The target is a PTS EIIB type-3 domain-containing protein from Clostridium.

Target sequence: MNKVLVICKGTGQSKSFERFMDDYTKKNNLPIEWIYANDKEYLDVIEGGDVKVAIISPEVVLVEAQIKSTLESKNTPYIVIKPADFGLKRVEKFMPDVEKYIV

Starting nanobody, numbered sequentially along the chain: EVQLVESGGGLVKPGGSLRLSCAASGFTISDFSVAWFRQAPGKEREFVSAIYITGTLLYARSVKGRFTISRDNAKNSLYLQMNSLRAEDTAVYYCAANNGPDGLLLGDFYSYWGQGTLVTVSS

The predicted pose of the binder on its target:
């Protein structure tokens, strides 16, 4: 299984995203383990190792630059999801980029 | 009815150990992602450790190497073995559960919560 980290805030939008991606993953038989953490706890996931790619959600926009810098220093690839794509679950807009890191 | 009941808290000296237990009823613990959270006085509740449906283990950096999460499916129970305890580990410890496969470090995702057990680490 490939670990994919979503950095979010646990709002109604990120809970909705989590449910949608769980169903999407099951329906498409994707070899992905989704992990959800906020802008404080995401480092616990990265330090645990083996994160294939991180998704930076619009919920953490105010600290996005810091998150990018930290992920780069840890050699962790990342993708920034636009607010419309995160809110509307437009998987065709971001999943092709995520799947580049999945084995 | 879904219930989670924590036990095993108490007073312990720095460097000591405690084992927390969480008895689940009304659901099968192996079908849920289960976690420990803690809340120190005047602070927000924080993630400690989780074990989710796939068996993947997650630890906060502050406890990694000192705490061990486990479950016993025959007893329908979750455990937290806490070693090398420090003053900053003083908190009320909560057991939590959510029906789903994801690794969840945010308390807002958990649907079921116990009432907590107090751990005090003091000289």
């Amino acid at each position: 299984m490939n670990k994919v980290l979503v950095i979010c805030k646990g709002t109604g939008q990120s809970k909705s995203f989590e449910r949608f991606m769980d169903d999407y993953t099951k329906k498409n038989n994707l070899p992905i383990e989704w992990i959800y953490a906020n802008d404080k706890e995401y480092l616990d996931v990265i330090e645990g190792g083996d994160v294939k790619v991180a998704i930076i959600s619009p919920e953490v926009v105010l600290v996005e630059a810091q998150i990018k810098s930290t992920l780069e220093s840890k050699n962790t690839p990342y993708i920034v999801i636009k607010p419309a794509d995160f809110g509307l679950k437009r998987v065709e807009k971001f999943m092709p980029d995520v799947e580049k890191y999945i084995v | 009815e879904v219930q989670l009941v924590e036990s095993g808290g108490g007073l312990v000296k720095p460097g000591g150990s405690l084992r927390l237990s969480c008895a689940a009823s009304g659901f099968t613990i192996s079908d849920f992602s289960v976690a420990w959270f803690r809340q120190a006085p005047g602070k927000e509740r924080e993630f400690v450790s989780a074990i989710y449906i796939t068996g993947t283990l997650l630890y906060a950096r502050s406890v990694k190497g000192r705490f061990t999460i486990s479950r016993d499916n025959a007893k329908n129970s979750l455990y937290l073995q806490m070693n090398s305890l420090r003053a900053e580990d003083t908190a009320v410890y909560y057991c939590a559960a959510n029906n789903g496969p994801d690794g969840l470090l945010l308390g807002d995702f958990y649907s079921y919560w116990g009432q907590g057990t107090l751990v005090t680490v003091s000289s």

All structures and effects described here are model predictions that have not been verified by measurement.

The first step is p.Gly100Ser, in the binder's CDR3, after which the binder is predicted to show a large gain in affinity over the starting design. Gly100 has no lasting contact with the target, whereas the serine hydroxyl hydrogen-bonds to target Glu18, on a helix. Binder Asp102 also comes to rest against target Trp34, so the new bond may help to seat the loop. This variant becomes the reference, the best design so far and the basis for further substitutions.

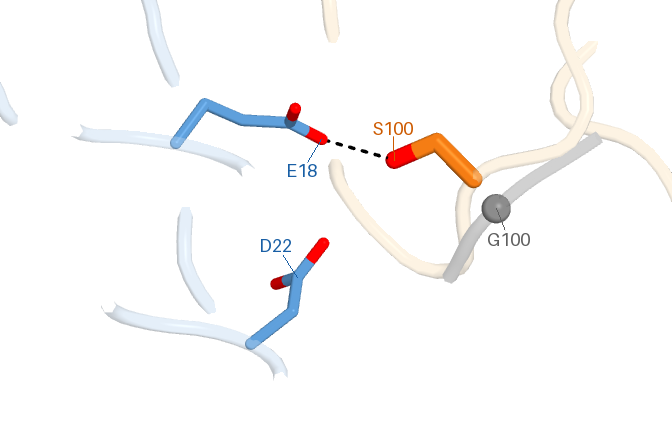
Close-up of p.Gly100Ser, with the old side chain in gray, the new one in orange, and target Glu18 and Asp22 in blue. Here and below, any dashes link polar atoms that lie close in one sampled model; the discussion ignores those that don't recur across predictions.

With p.Leu105Arg in place in CDR3, predicted binding is much weaker than for the reference. Leu105 pairs its backbone with that of target Tyr36 and lies against target Ala37, Glu41 and Val45. The arginine variant cannot be placed reliably, which suggests that a long, charged side chain suits this partly nonpolar patch poorly, despite the acids nearby. Leu105 stays.

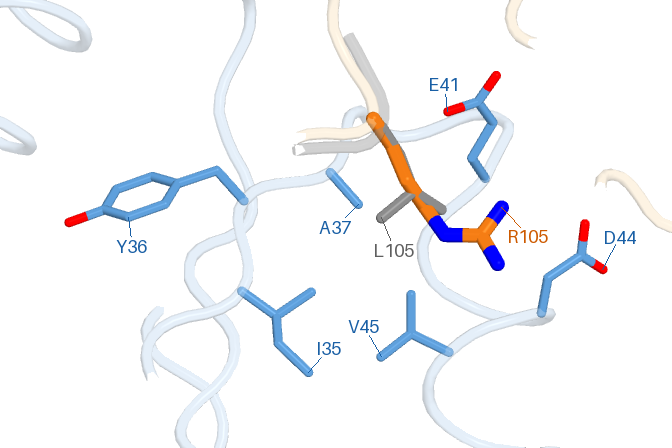
Binder p.Leu105Arg beside target Ile35, Tyr36, Ala37, Glu41, Asp44 and Val45.

The CDR3 substitution p.Phe109Gly probably impairs binding severely. In the reference, the ring nestles among target Cys8, Gly10, Ser14, Lys15, Glu18 and Tyr36. Glycine has nothing to fill that space, a likely reason why no dependable bound structure emerges. The reference is unchanged.

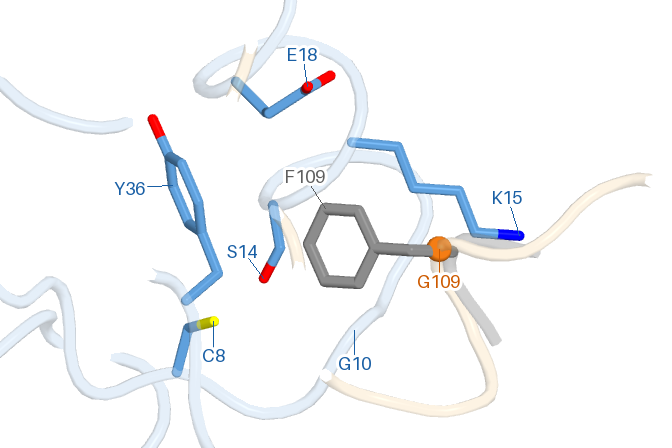
The p.Phe109Gly variant laid onto the reference pose, among target Cys8, Gly10, Ser14, Lys15, Glu18 and Tyr36.

Owing to p.Phe109Ile, the modelled complex weakens greatly. Isoleucine is hydrophobic too, yet the binder's position becomes uncertain. The site around target Lys15 and Tyr36 seems to need the breadth and flatness of a ring, and Phe109 is kept.

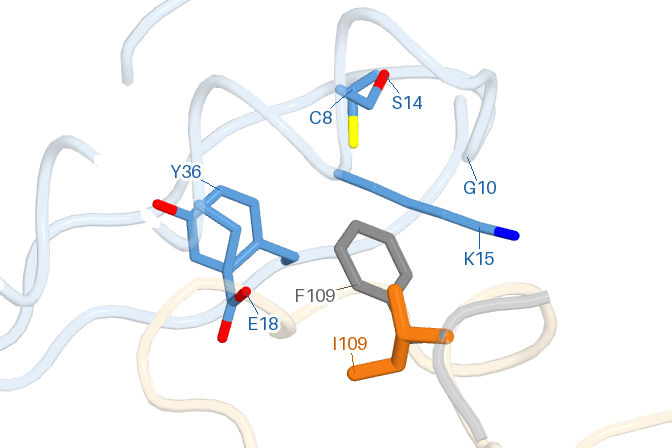
The p.Phe109Ile variant overlaid on the reference pose, with target Cys8, Gly10, Ser14, Lys15, Glu18 and Tyr36.

As a result of p.Asp102Gln in CDR3, predicted affinity holds about level. Asp102 touches target Glu18, Trp34 and Tyr36, with its negative charge close to those of target Glu18 and Asp22. Neutral glutamine keeps the packing, extends it to Asp22, and hydrogen-bonds to Tyr36 and the Glu18 backbone, while binder Leu104 also meets Glu18. The cost of accommodating a longer, flexible side chain may cancel these gains. The substitution is not carried forward.

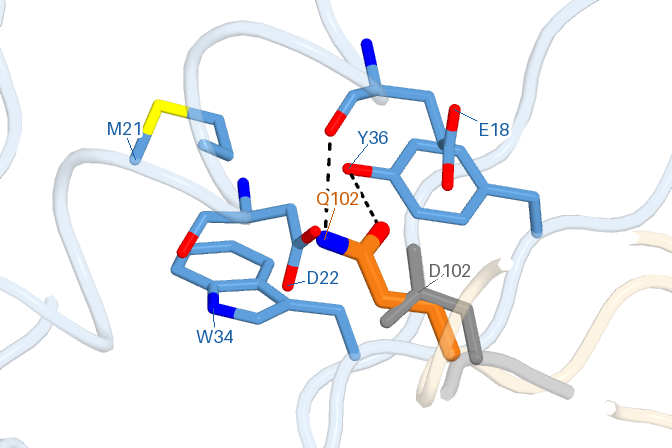
Binder p.Asp102Gln with target Glu18, Met21, Asp22, Trp34 and Tyr36.

After p.Leu105Ile, the binder is expected to show a large loss in affinity relative to the reference. The model finds no convincing arrangement to replace leucine's fit against target Ala37, Glu41 and Val45. The two side chains are isomers, so shape is the likely issue, as isoleucine branches closer to the backbone. Leucine remains.

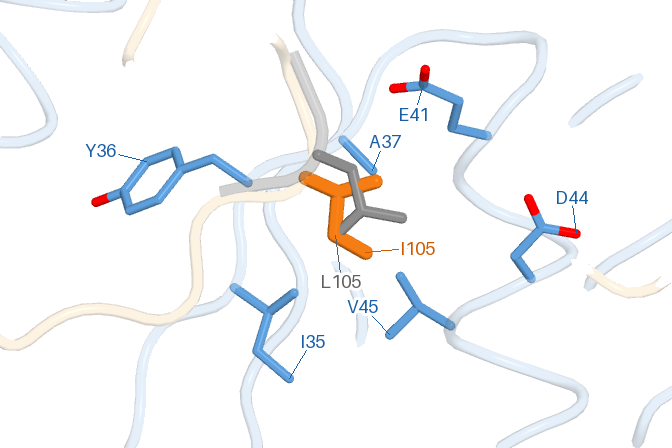
Binder p.Leu105Ile near target Ile35, Tyr36, Ala37, Glu41, Asp44 and Val45.

With p.Asp102Ala in place, computed binding is stronger than for the reference. Alanine still touches target Glu18, Trp34 and Tyr36, but brings no negative charge near Glu18 and Asp22. Glutamine also removes the charge, without a net benefit, so the advantage probably lies in being both neutral and small. The design with Ser100 and Ala102 becomes the reference.

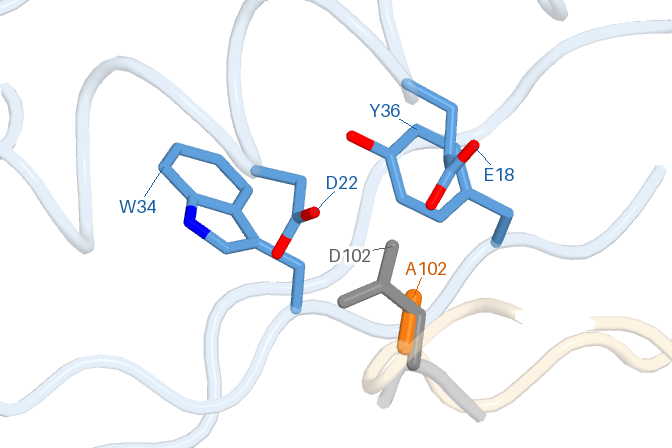
Binder p.Asp102Ala with target Glu18, Asp22, Trp34 and Tyr36.

The next step, p.Gly103Asp in CDR3, is predicted to impair binding heavily. Gly103 forms main-chain hydrogen bonds with Trp34 and Tyr36 on a target strand, and the variant has no trustworthy bound position. Such a close approach may leave no room for a side chain, especially an acidic one near target Glu18. Gly103 is retained.

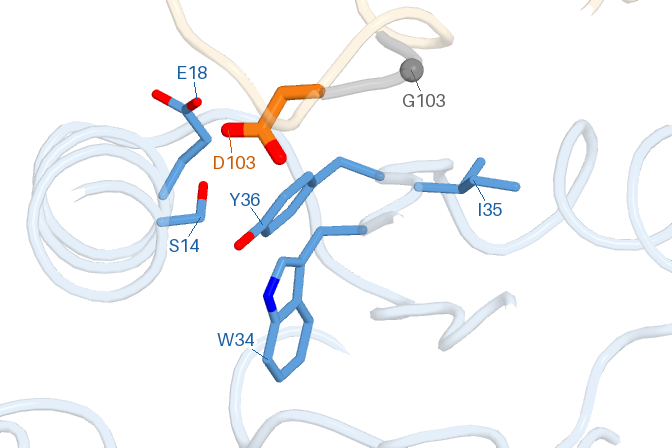
The p.Gly103Asp variant laid onto the reference pose, with target Ser14, Glu18, Trp34, Ile35 and Tyr36.

With p.Ser100Arg, the modelled complex stays about as stable as before. Arginine trades serine's hydrogen bond for salt bridges to target Glu18 and Asp22, and lies along target Glu18 and Arg19. Its positive charge sits close to that of Arg19, which may offset the attraction. The reference keeps Ser100.

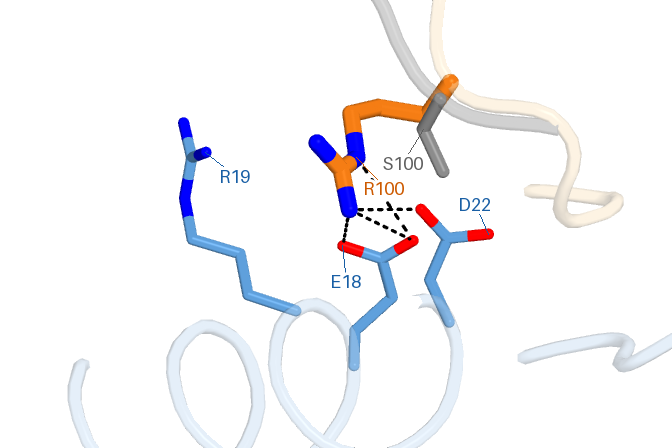
Binder p.Ser100Arg beside target Glu18, Arg19 and Asp22.

As a result of p.Phe109Gly, now on the reference carrying Ala102, predicted affinity decreases sharply. The ring that spans from target Cys8 and Gly10 to Glu18 and Tyr36 is gone, and the binding geometry is again unresolved. Ala102 apparently cannot compensate, and the substitution is dropped.

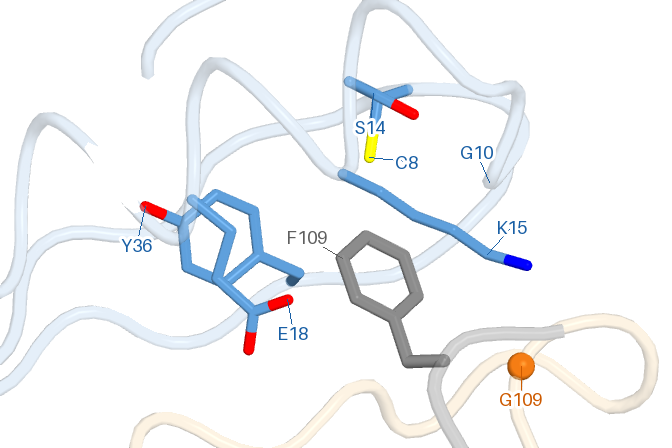
Binder p.Phe109Gly with target Cys8, Gly10, Ser14, Lys15, Glu18 and Tyr36.

After p.Tyr52His in CDR2, the binder is expected to show roughly the same affinity as the reference. Tyr52 only grazes target Glu33 and Ile35. Histidine rests against Glu33, and binder Leu58 gains contact with Ile35, but these adjustments seem to count for little. Tyr52 stays.

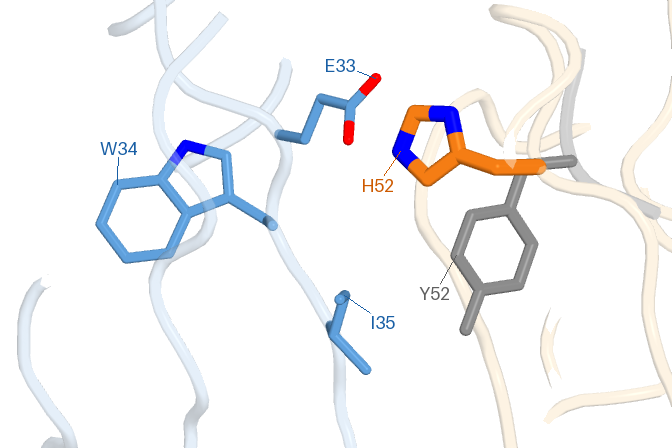
Binder p.Tyr52His next to target Glu33, Trp34 and Ile35.

With p.Phe109Asp in place, predicted binding is far weaker than for the reference. Aspartate gives up the ring's broad packing and would put a negative charge near target Glu18. Either could be costly, though the variant's structure is too uncertain to tell which matters more. It is set aside.

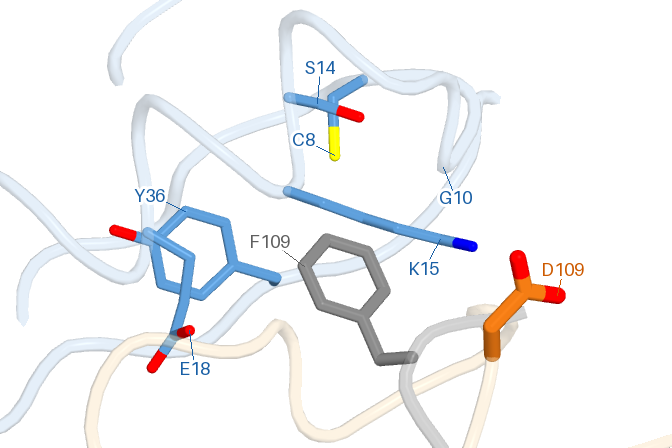
The p.Phe109Asp variant superimposed on the reference pose, among target Cys8, Gly10, Ser14, Lys15, Glu18 and Tyr36.

Repeated with Ala102 present, p.Leu105Ile probably impairs binding by a wide margin. This time isoleucine is modelled with the same partners as leucine, bonding to the backbone of target Tyr36 and touching Ala37, Glu41 and Val45. The contacts therefore do not explain the loss, although a subtler mismatch in shape is possible. The reference stands.

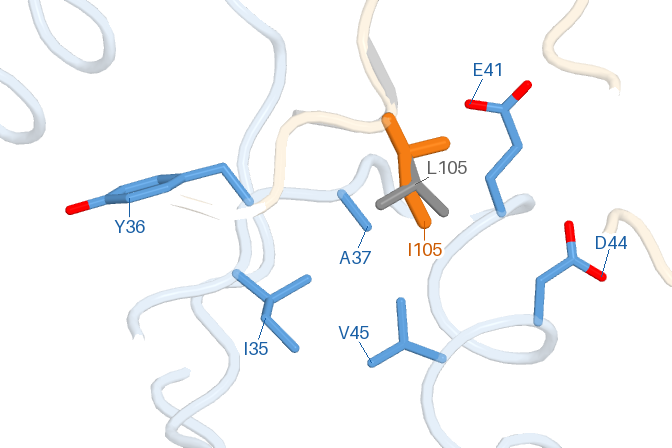
Binder p.Leu105Ile with target Ile35, Tyr36, Ala37, Glu41, Asp44 and Val45.

Owing to p.Asp108Phe in CDR3, the complex is predicted to weaken greatly. Asp108 sits against target Gly10 and makes a backbone hydrogen bond with target Lys15. Phenylalanine touches Gly10, Thr11 and Lys15 but lacks that bond. Binder Leu104 gains contact with target Glu18, while binder Phe109 loses touch with target Cys8, so the added ring may disturb its neighbour's fit. Asp108 is kept.

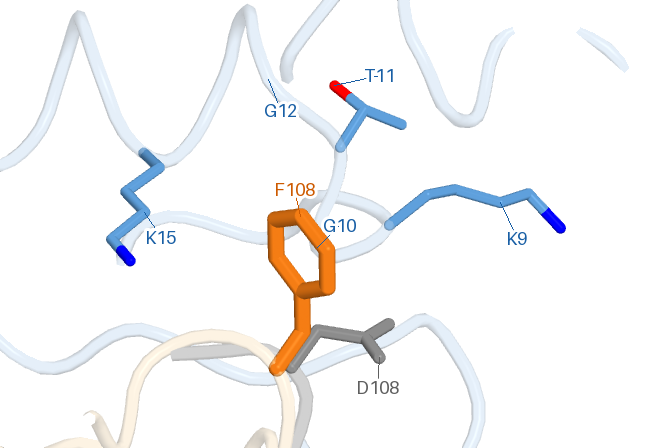
Binder p.Asp108Phe beside target Lys9, Gly10, Thr11, Gly12 and Lys15.

As a result of p.Ala102Val, computed affinity decreases steeply. Valine keeps alanine's contacts with target Glu18 and Tyr36 but loses Trp34. Further along the loop, binder Leu106 parts from target Lys9, and binder Asp108 from target Gly10. A side chain branched next to the backbone plausibly pushes CDR3 out of place, and Ala102 remains.

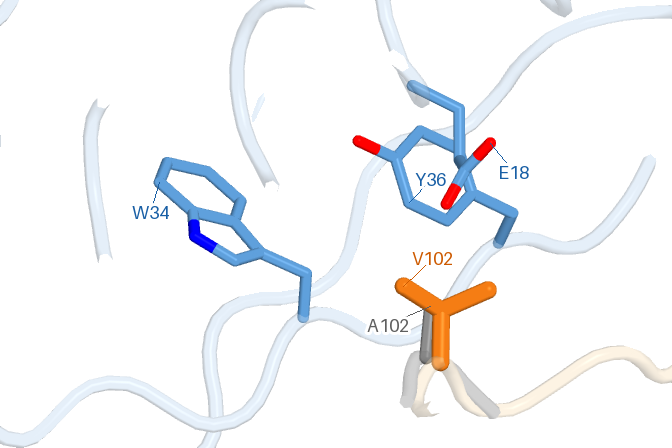
Binder p.Ala102Val with target Glu18, Trp34 and Tyr36.

After p.Leu57Ile in CDR2, the binder is predicted to show a gain in affinity over the reference. Neither residue touches the target consistently, so the contacts offer no explanation, and an indirect effect on the shape of CDR2 is only a possibility. The substitution is carried forward.

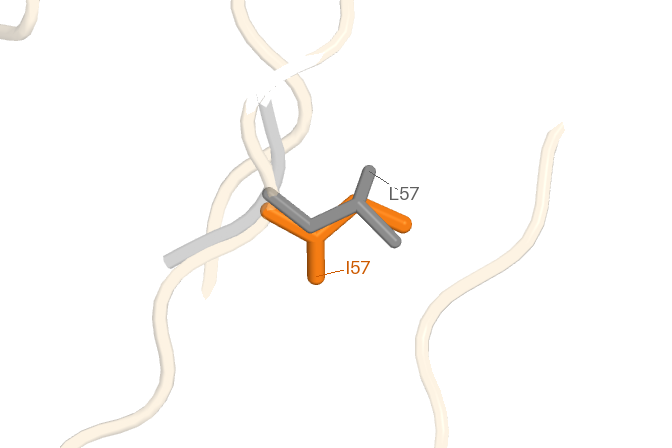
Binder p.Leu57Ile, with no target residue close enough to be drawn.

The best design overall combines p.Gly100Ser, p.Asp102Ala and p.Leu57Ile. Its interface is modelled with confidence, and it is predicted to bind far better than the starting design.

Final sequence: EVQLVESGGGLVKPGGSLRLSCAASGFTISDFSVAWFRQAPGKEREFVSAIYITGTILYARSVKGRFTISRDNAKNSLYLQMNSLRAEDTAVYYCAANNSPAGLLLGDFYSYWGQGTLVTVSS

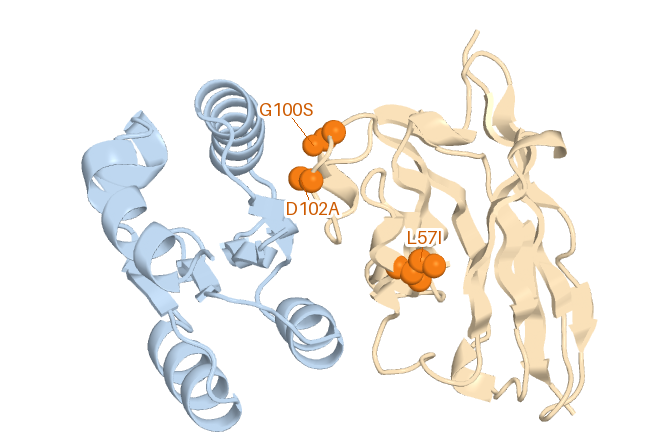
The whole final complex, with the target in pale blue, the binder in pale orange, and the side chains that differ from the start as orange spheres.

Against this target, the predictions favor a CDR3 whose backbone pairs with the strand at target Trp34 and Tyr36, through binder Gly103 and Leu105. They prefer glycine at binder position 103, leucine at 105 and the aromatic ring of phenylalanine at 109. Facing the acidic side of the target helix, they favor a small hydrogen-bond donor at 100, where arginine does about as well, and a small neutral residue at 102. Binder Asp108 supports the loop at target Gly10 and Lys15, and isoleucine is preferred at 57 for reasons that remain unclear. In the final model, binder Thr54 and Thr56 also hydrogen-bond to target Glu33, and framework Arg61 forms a salt bridge with target Asp44, though no step tests them.

The predictions argue against aspartate at binder positions 102, 103 and 109, arginine at 105, a bulky ring at 108 and loss of the ring at 109. They also disfavor valine at 102 and isoleucine at 105 or 109, which suggests that hydrophobicity helps at these sites only when the shape fits.